Minibinder mutations against a tail fiber protein

A tryptophan sits on one strand of the target, a tail fiber protein, in a largely hydrophobic site bordered by charged residues. The binder is an 82-residue minibinder. All structures and binding outcomes here are computed predictions, and none has been measured.

Target sequence: MAAGLQCFDAQGRLTLDVTDRMGRVVGSVLTGNNAGDITDSGMSYGDPWFMVVLQPGQSEGYFYQGGAVVTKWRPAVTINGNNISWTAGVPSLLIYGVY

Starting binder: DEPLEAIISAELFEQFRRRHPRLASFDRLVAFLMRIVREARRALGSRRPIRLRLEPGPGMSRRAFRRFAALVRRVQRRAAAQ

Here is the predicted structure of the unmutated complex.
Amino acid sequence: MAAGLQCFDAQGRLTLDVTDRMGRVVGSVLTGNNAGDITDSGMSYGDPWFMVVLQPGQSEGYFYQGGAVVTKWRPAVTINGNNISWTAGVPSLLIYGVY
Amino acid sequence: DEPLEAIISAELFEQFRRRHPRLASFDRLVAFLMRIVREARRALGSRRPIRLRLEPGPGMSRRAFRRFAALVRRVQRRAAAQ
């Protein structure tokens, strides 16, 4: 059975937890209102995953603004190798990592 | 206090389950998601409840979706207790 091993970076973030084996958080980013991307070499160490958390006070749906209906949805996220990209959408925290 | 909306892509978890079936036990997935929920609260500086929303992947079977929905409900209950 697997022994416990936890590794932390200089900022105290958990980088490895062999007792969980599900993976680790590589990083996070605030997406803001616009499309964007980041490159993080930590994504090269396993299979990717992500989770999107809308920032406090944000919601999805159809809104009336300036005489028009505006659609607001969470960012769509694409991971390609070390690059994590997202579409314009509701400002969110994007948490990403590898298994 | 409005909950934080956390969106989980079921397709990525299904891909992990297919590639690493021995590592993807229900309890490990719950513990993993609970850790990510805690990190999200810390990073956002928020004590708001978190509401999890599971998004299905293309072609996901009804059985696979129900499995992940049960996982998400378990995580939701644990997060609400904290």

Initially, the binder's N-terminal loop pairs with the backbone of target Val52 and Leu54, while helices 1 and 2 cover target Trp49 and its surroundings. Each candidate is made from, and compared with, the best design so far, called the reference. Mutations are always in the binder, and target residues are identified as such.

1. Where leucine is put in place of Ile7, aspartate in place of Leu23 and lysine in place of Arg53, predicted affinity is about preserved. In the loops, Leu7 keeps the backbone hydrogen bond to target Val52, and Lys53 keeps the salt bridge to target Glu60. Leu23, in helix 2, only grazes the target and seems to have little to lose. The starting design remains the reference.

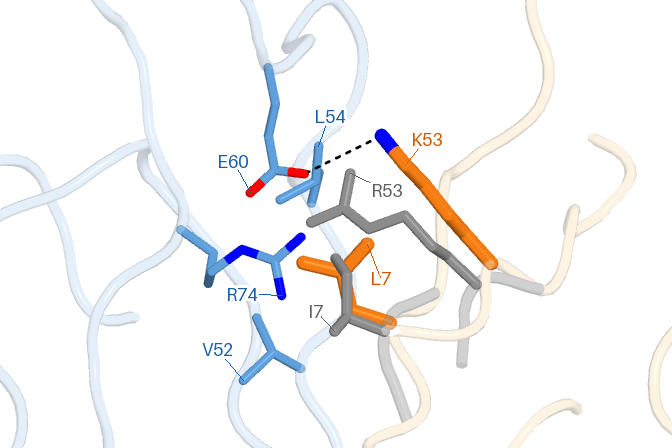
Leucine in place of Ile7 and lysine in place of Arg53, with old side chains gray, new ones orange, and target Val52, Leu54, Glu60 and Arg74 blue. Only one of the repeated predictions is pictured each time, with dashes for its possible hydrogen bonds; a bond that most other predictions lack is treated as absent in the text.

2. When helix 2 takes leucine in place of Phe32 and glutamine in place of Arg35, binding is predicted to strengthen. Leu32 stays against target Trp49 and exchanges target Met22 for Gly23, Arg24 and Tyr99. Gln35 gives up a salt bridge to target Asp20 but hydrogen-bonds to the target backbone at Val25 as well as Gly23. Binder Glu39 also reaches target Ser28 and Ile95, suggesting a better-seated helix, though neither mutation can be credited alone. Both enter the reference.

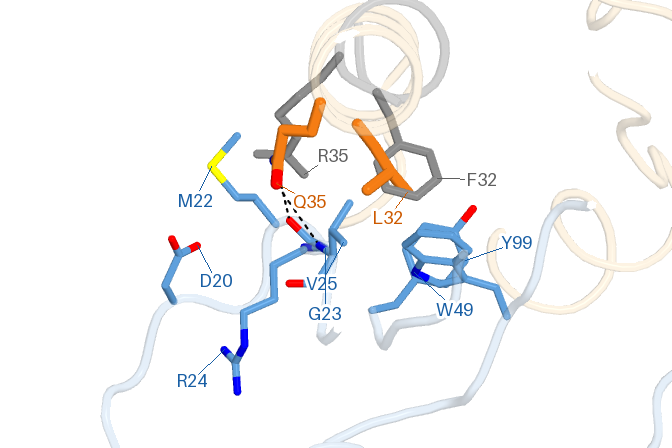
Leucine in place of Phe32 and glutamine in place of Arg35, with target Asp20, Gly23, Val25, Trp49 and Tyr99.

3. The candidate with valine in place of Phe13, valine in place of Ile36 and proline in place of Glu39 is expected to lose much affinity. Val13 loses target Tyr99, Pro39 loses target Val25, Ser28 and Ile95, and the pose shifts. Val36 keeps its hydrophobic partners and adds target Ile95. Proline, lacking an amide hydrogen, may also distort helix 2. The reference stands.

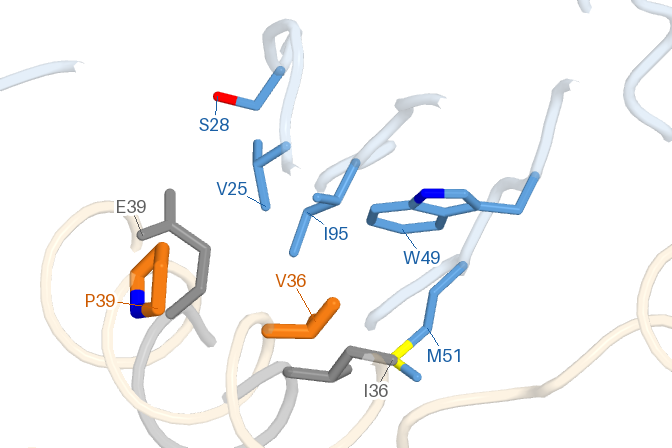
Valine in place of Ile36 and proline in place of Glu39, with target Val25, Ser28, Trp49, Met51 and Ile95.

4. With glutamine in place of Ala6 and glutamate in place of Ile36, the modelled grip is far worse. No reliable pose emerges, so the new contacts are unknown. In the reference, loop residue Ala6 touches target Val53, and Ile36 rests on target Trp49 and Met51. Burying a charge there is a plausible cause, although Gln6 may contribute. Neither is kept.

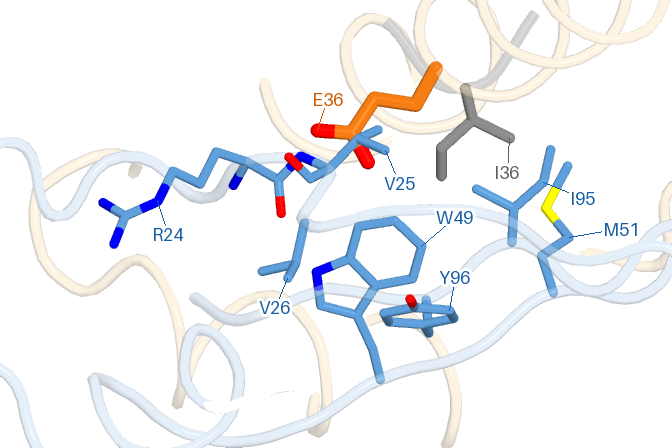
Glutamate in place of Ile36, laid onto the earlier design's pose, with target Trp49, Met51 and Ile95.

5. Relative to the reference, leucine in place of both Ile7 and Ile8 weakens the predicted association. Leu7 retains its backbone bond to target Val52, while its side chain trades target Leu54 for Val52. Leu8 still meets target Met51. These contacts do not explain the loss, though the tolerance of Leu7 in candidate 1 points tentatively to position 8. Both isoleucines stay.

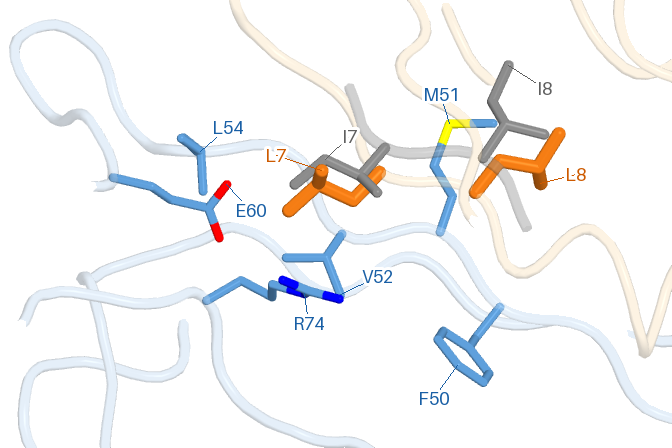
Leucine in place of Ile7 and Ile8, with target Met51, Val52, Leu54 and Arg74.

6. For valine in place of Ile7, glutamate in place of Leu23 and glycine in place of Arg28, the computed binding outlook is negative. Glu23 gains a salt bridge to target Arg21, but the shorter Val7 no longer reaches target Leu54. Position 28 only brushes target Met22 either way, so any cost of glycine may come from loosening helix 2. The reference is unchanged.

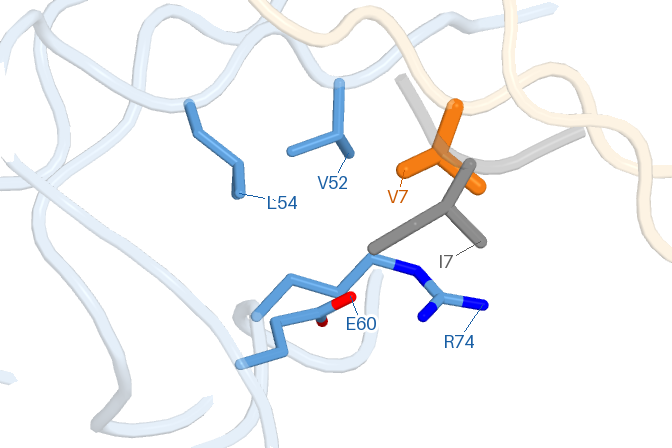
Valine in place of Ile7, with target Val52, Leu54, Glu60 and Arg74.

7. Where helix 2 has isoleucine in place of Leu23 and valine in place of both Leu29 and Leu32, predicted affinity falls steeply. Position 23 still touches target Arg21, and position 29 has no stable partner before or after. Leu32 spans target Gly23, Arg24, Trp49 and Tyr99, whereas Val32 scarcely reaches the first of these. Valine is probably too short, and three beta-branched residues may also strain the helix. None is kept.

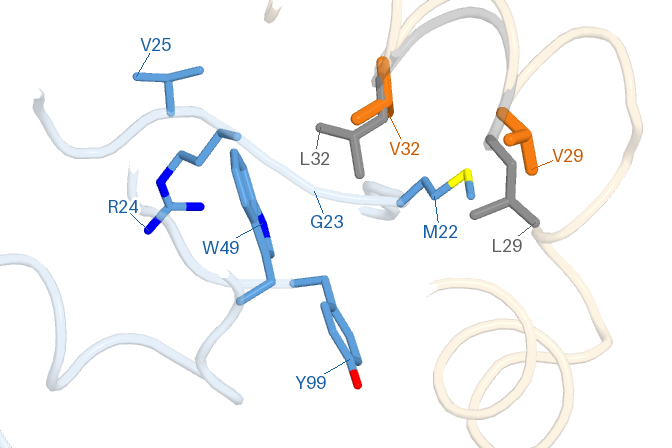
Valine in place of Leu29 and Leu32, with target Gly23, Arg24, Trp49 and Tyr99.

8. When phenylalanine goes in place of Ile8 and lysine in place of Ala40, binding is predicted to weaken greatly. The binder cannot be placed with confidence. In the reference, Ile8 lies against target Met51, and Ala40 on helix 2 lightly touches target Val53, Leu93 and Ile95. A long, charged side chain probably suits that hydrophobic patch poorly, and Phe8 may add crowding. Both are discarded.

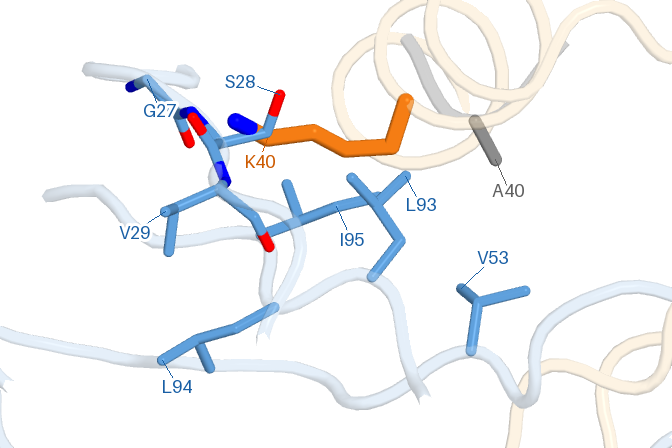
Lysine in place of Ala40, laid onto the earlier design's pose, with target Ser28, Val53, Leu93 and Ile95.

9. The candidate with glutamine in place of His20, valine in place of Leu32 and isoleucine in place of Arg48 is expected to lose a great deal of affinity. Gln20 lacks the histidine's hydrogen bond to target Asp47, and Val32 retains only target Gly23. Loop position 48 is marginal either way. Val32 is shared with candidate 7, which adds to the suspicion against it without isolating it. The reference holds.

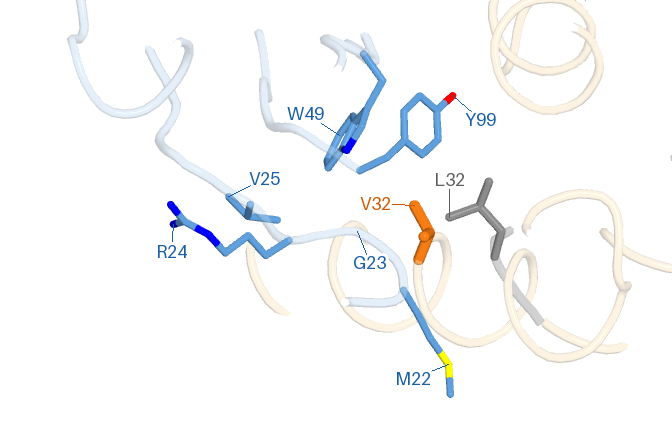
Valine in place of Leu32, with target Gly23, Arg24, Trp49 and Tyr99.

10. With valine in place of Ala43, the binder is predicted to grip the target worse. Either residue touches target Leu93. Elsewhere on helix 2, Ile36 gains target Ile95, but Leu32 loses target Arg24 and Glu39 no longer nestles against target Ser28. The extra bulk may nudge the helix unfavorably in this sequence. The mutation is not adopted.

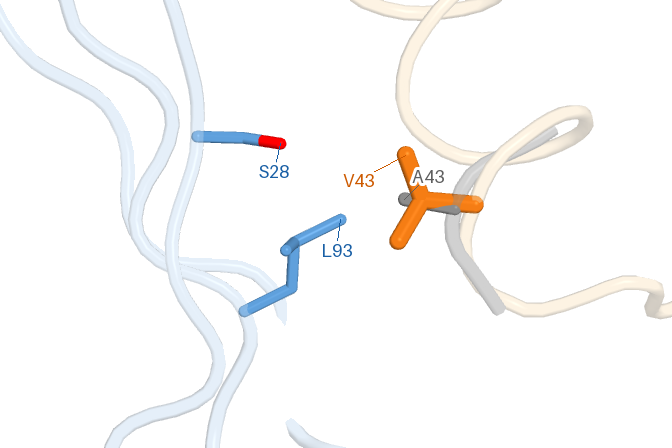
Valine in place of Ala43, with target Ser28 and Leu93.

11. Relative to the reference, tryptophan in place of His20 strengthens the computed association. This residue, in the loop between helices 1 and 2, gives up its hydrogen bond to target Asp47 and lies against target Gly23 and Tyr99. The broad indole ring plausibly buries enough surface to outweigh that polar bond. Arg19 also gains target Tyr99, and Leu12 gains target Met51. Trp20 joins the reference.

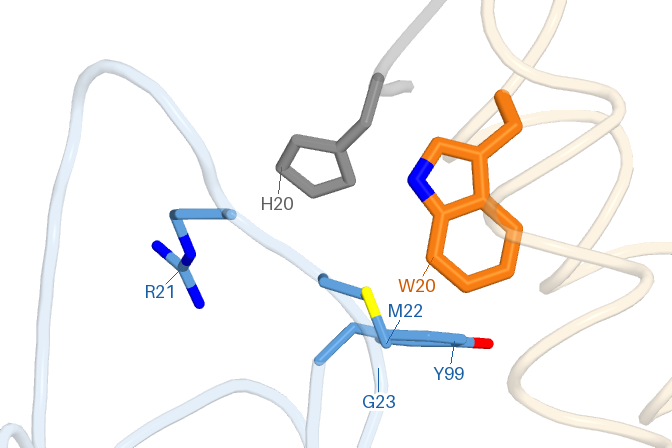
Tryptophan in place of His20, the old binder laid onto the new pose, with target Arg21, Met22, Gly23 and Tyr99.

12. For tyrosine in place of Gln15, on helix 1, the predicted binding outlook is negative. Gln15 hydrogen-bonds to target Tyr99, whereas the new ring leans on that residue and bonds to the backbone of target Gly23. Despite gains at target Trp49 and Phe50, binder Arg19 and Trp20 both lose target Tyr99, suggesting that Tyr15 displaces useful neighbors. Gln15 stays.

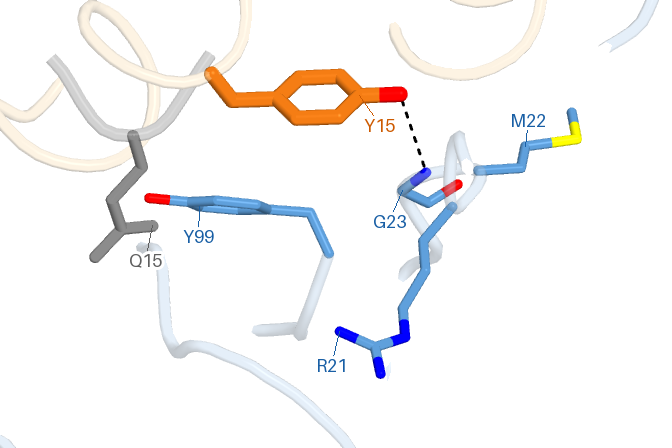
Tyrosine in place of Gln15, the old binder laid onto the new pose, with target Gly23 and Tyr99.

13. Where isoleucine is put in place of Leu4 and glutamate in place of Phe65, computed affinity drops. Loop position 4 keeps target Pro56, and position 65, in helix 3, has no lasting target contact in either form. The interface offers no clear explanation, though losing phenylalanine could disturb the binder's own fold. Neither is carried forward.

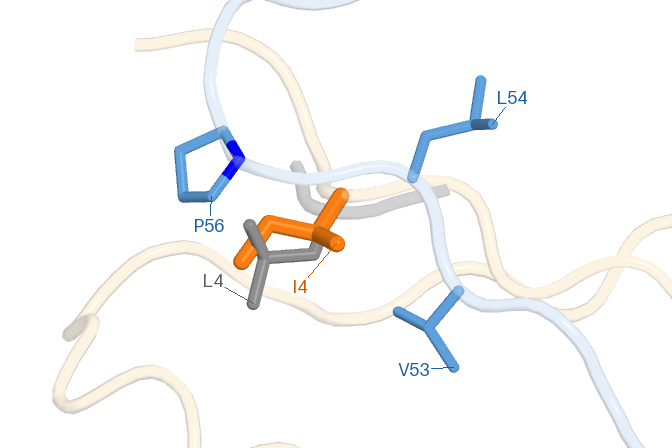
Isoleucine in place of Leu4, with target Val53, Leu54 and Pro56.

14. When proline goes in place of Ala6, glycine in place of Ala10 and lysine in place of Arg19, binding is expected to weaken sharply. Pro6 adds target Met51 to target Val53, but neighboring Glu5 loses its backbone pairing with target Leu54. Lys19 preserves the salt bridge to target Asp47. Position 10 has no settled target contact, yet glycine there may destabilize helix 1. The reference stands.

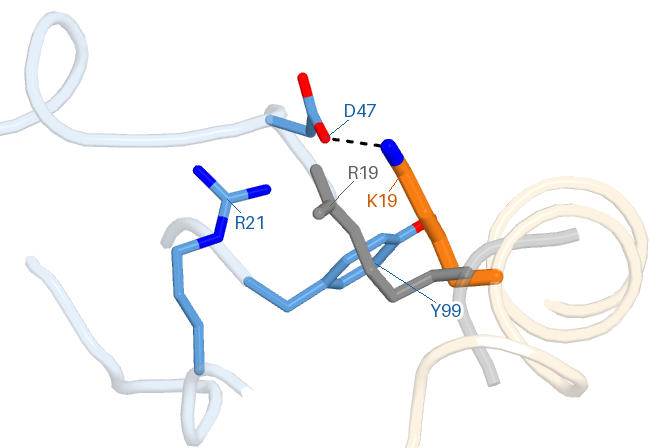
Lysine in place of Arg19, the old binder laid onto the new pose, with target Arg21, Asp47 and Tyr99.

15. The candidate with proline in place of Ala6, valine in place of Ile36 and valine in place of Ala43 is predicted to gain affinity. Pro6 stays on target Val53, Val36 adds target Ile95 to Trp49 and Met51, and Val43 adds target Leu30 to Leu93. Glu5 again loses target Leu54, so that loss alone is unlikely to explain candidate 14. Since Val43 alone is unfavorable in candidate 10, context seems to matter: a smaller residue at 36 might let the helix accommodate a larger one at 43. All three enter the reference.

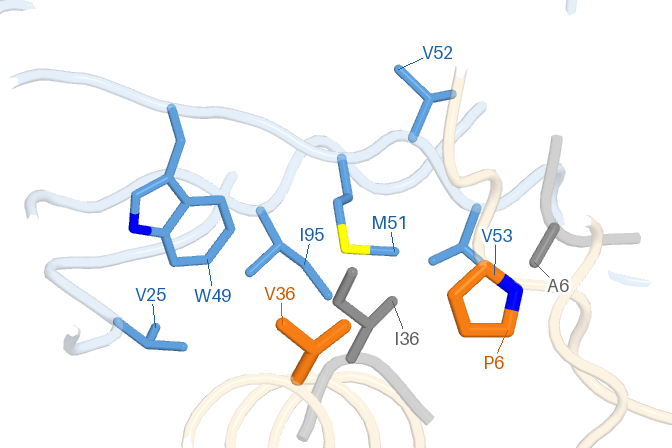
Valine in place of Ile36 and proline in place of Ala6, with target Trp49, Met51, Val53 and Ile95.

16. With lysine in place of Arg19 alone, the modelled grip is about the same. Either positive side chain pairs with target Asp47 and lies along target Tyr99. With Pro6 and Lys19 both tolerated here, Gly10 becomes the likeliest problem in candidate 14, although the backgrounds differ. The reference keeps Arg19.

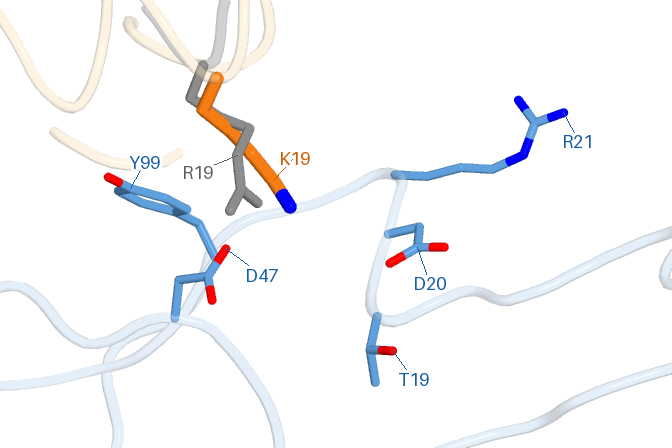
Lysine in place of Arg19, with target Arg21, Asp47 and Tyr99.

17. Relative to the reference, leucine in place of Ile7, lysine in place of Gln15 and asparagine in place of Arg42 leave the predicted association essentially unaltered. Leu7 maintains the backbone bond to target Val52. Lys15 loses the hydrogen bond to target Tyr99 but still touches it and bonds to the backbone of target Pro48, apparently an adequate substitute. Arg42 only skims target Ser28, so little seems lost there. None is adopted.

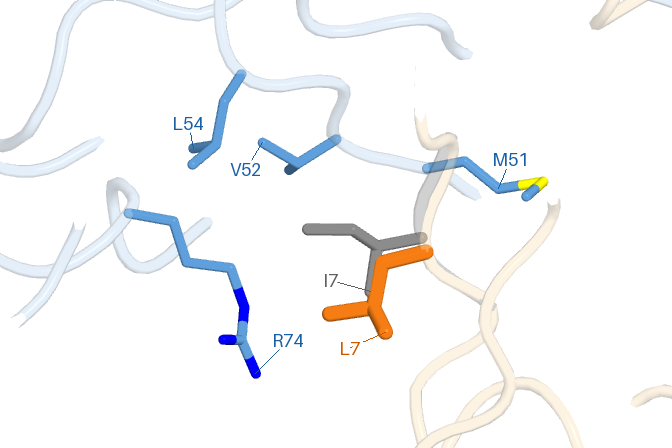
Leucine in place of Ile7, with target Met51, Val52, Leu54 and Arg74.

18. For aspartate in place of Glu2 and glycine in place of Arg19, the computed binding outlook is neutral. Asp2 keeps the hydrogen bond to the backbone of target Gly57. Gly19, at the end of helix 1, forfeits the salt bridge to target Asp47 and most contact with target Tyr99, but also removes a positive charge near target Arg21. These effects may offset each other. The reference is unchanged.

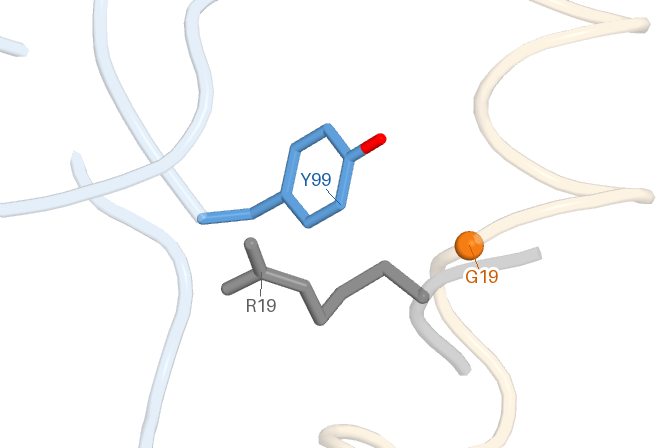
Glycine in place of Arg19, the old binder laid onto the new pose, with target Tyr99.

The best design is candidate 15, which has a confidently modelled interface and is predicted to bind far better than the start. It carries the mutations to Pro6, Trp20, Leu32, Gln35, Val36 and Val43.

Final binder: DEPLEPIISAELFEQFRRRWPRLASFDRLVALLMQVVREARRVLGSRRPIRLRLEPGPGMSRRAFRRFAALVRRVQRRAAAQ

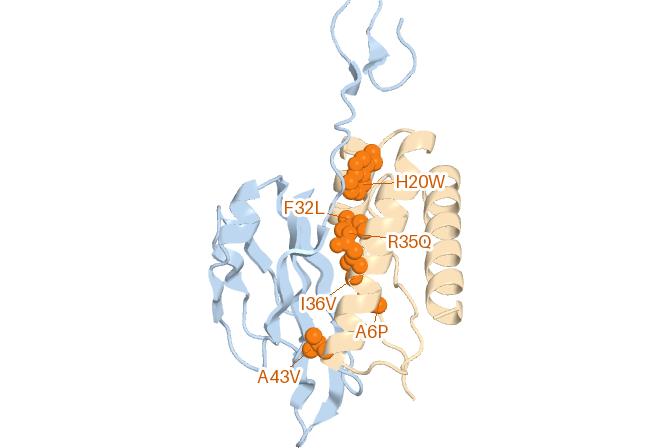
The whole final complex, with the target pale blue, the binder pale orange and side chains that differ from the start as orange spheres.

Against this target, the predictions favor a helix 2 with closely sized aliphatic side chains: leucine at 32 on target Trp49, valine at 36 over target Trp49, Met51 and Ile95, and Leu44 beside target Leu93. Valine at 43 is favored only in the combination tested with Pro6, Trp20 and Val36. Polar Gln35 and Glu39 supply hydrogen bonds to the target backbone and target Ser28.

On one flank, the favored designs pair isoleucine or leucine at 7 with the backbone of target Val52 and set Ile8 against target Met51. On the other, they surround target Tyr99 with tryptophan at 20 and a flexible hydrogen-bond donor, glutamine or lysine, at 15. The salt bridge from position 19 appears dispensable.

The predictions disfavor tyrosine at 15. On the less direct evidence of combined mutations, they also argue against charge at 36 or 40, valine at 32, replacing Ile8, Phe13 or Phe65, and proline or glycine at helical positions 10, 28 and 39.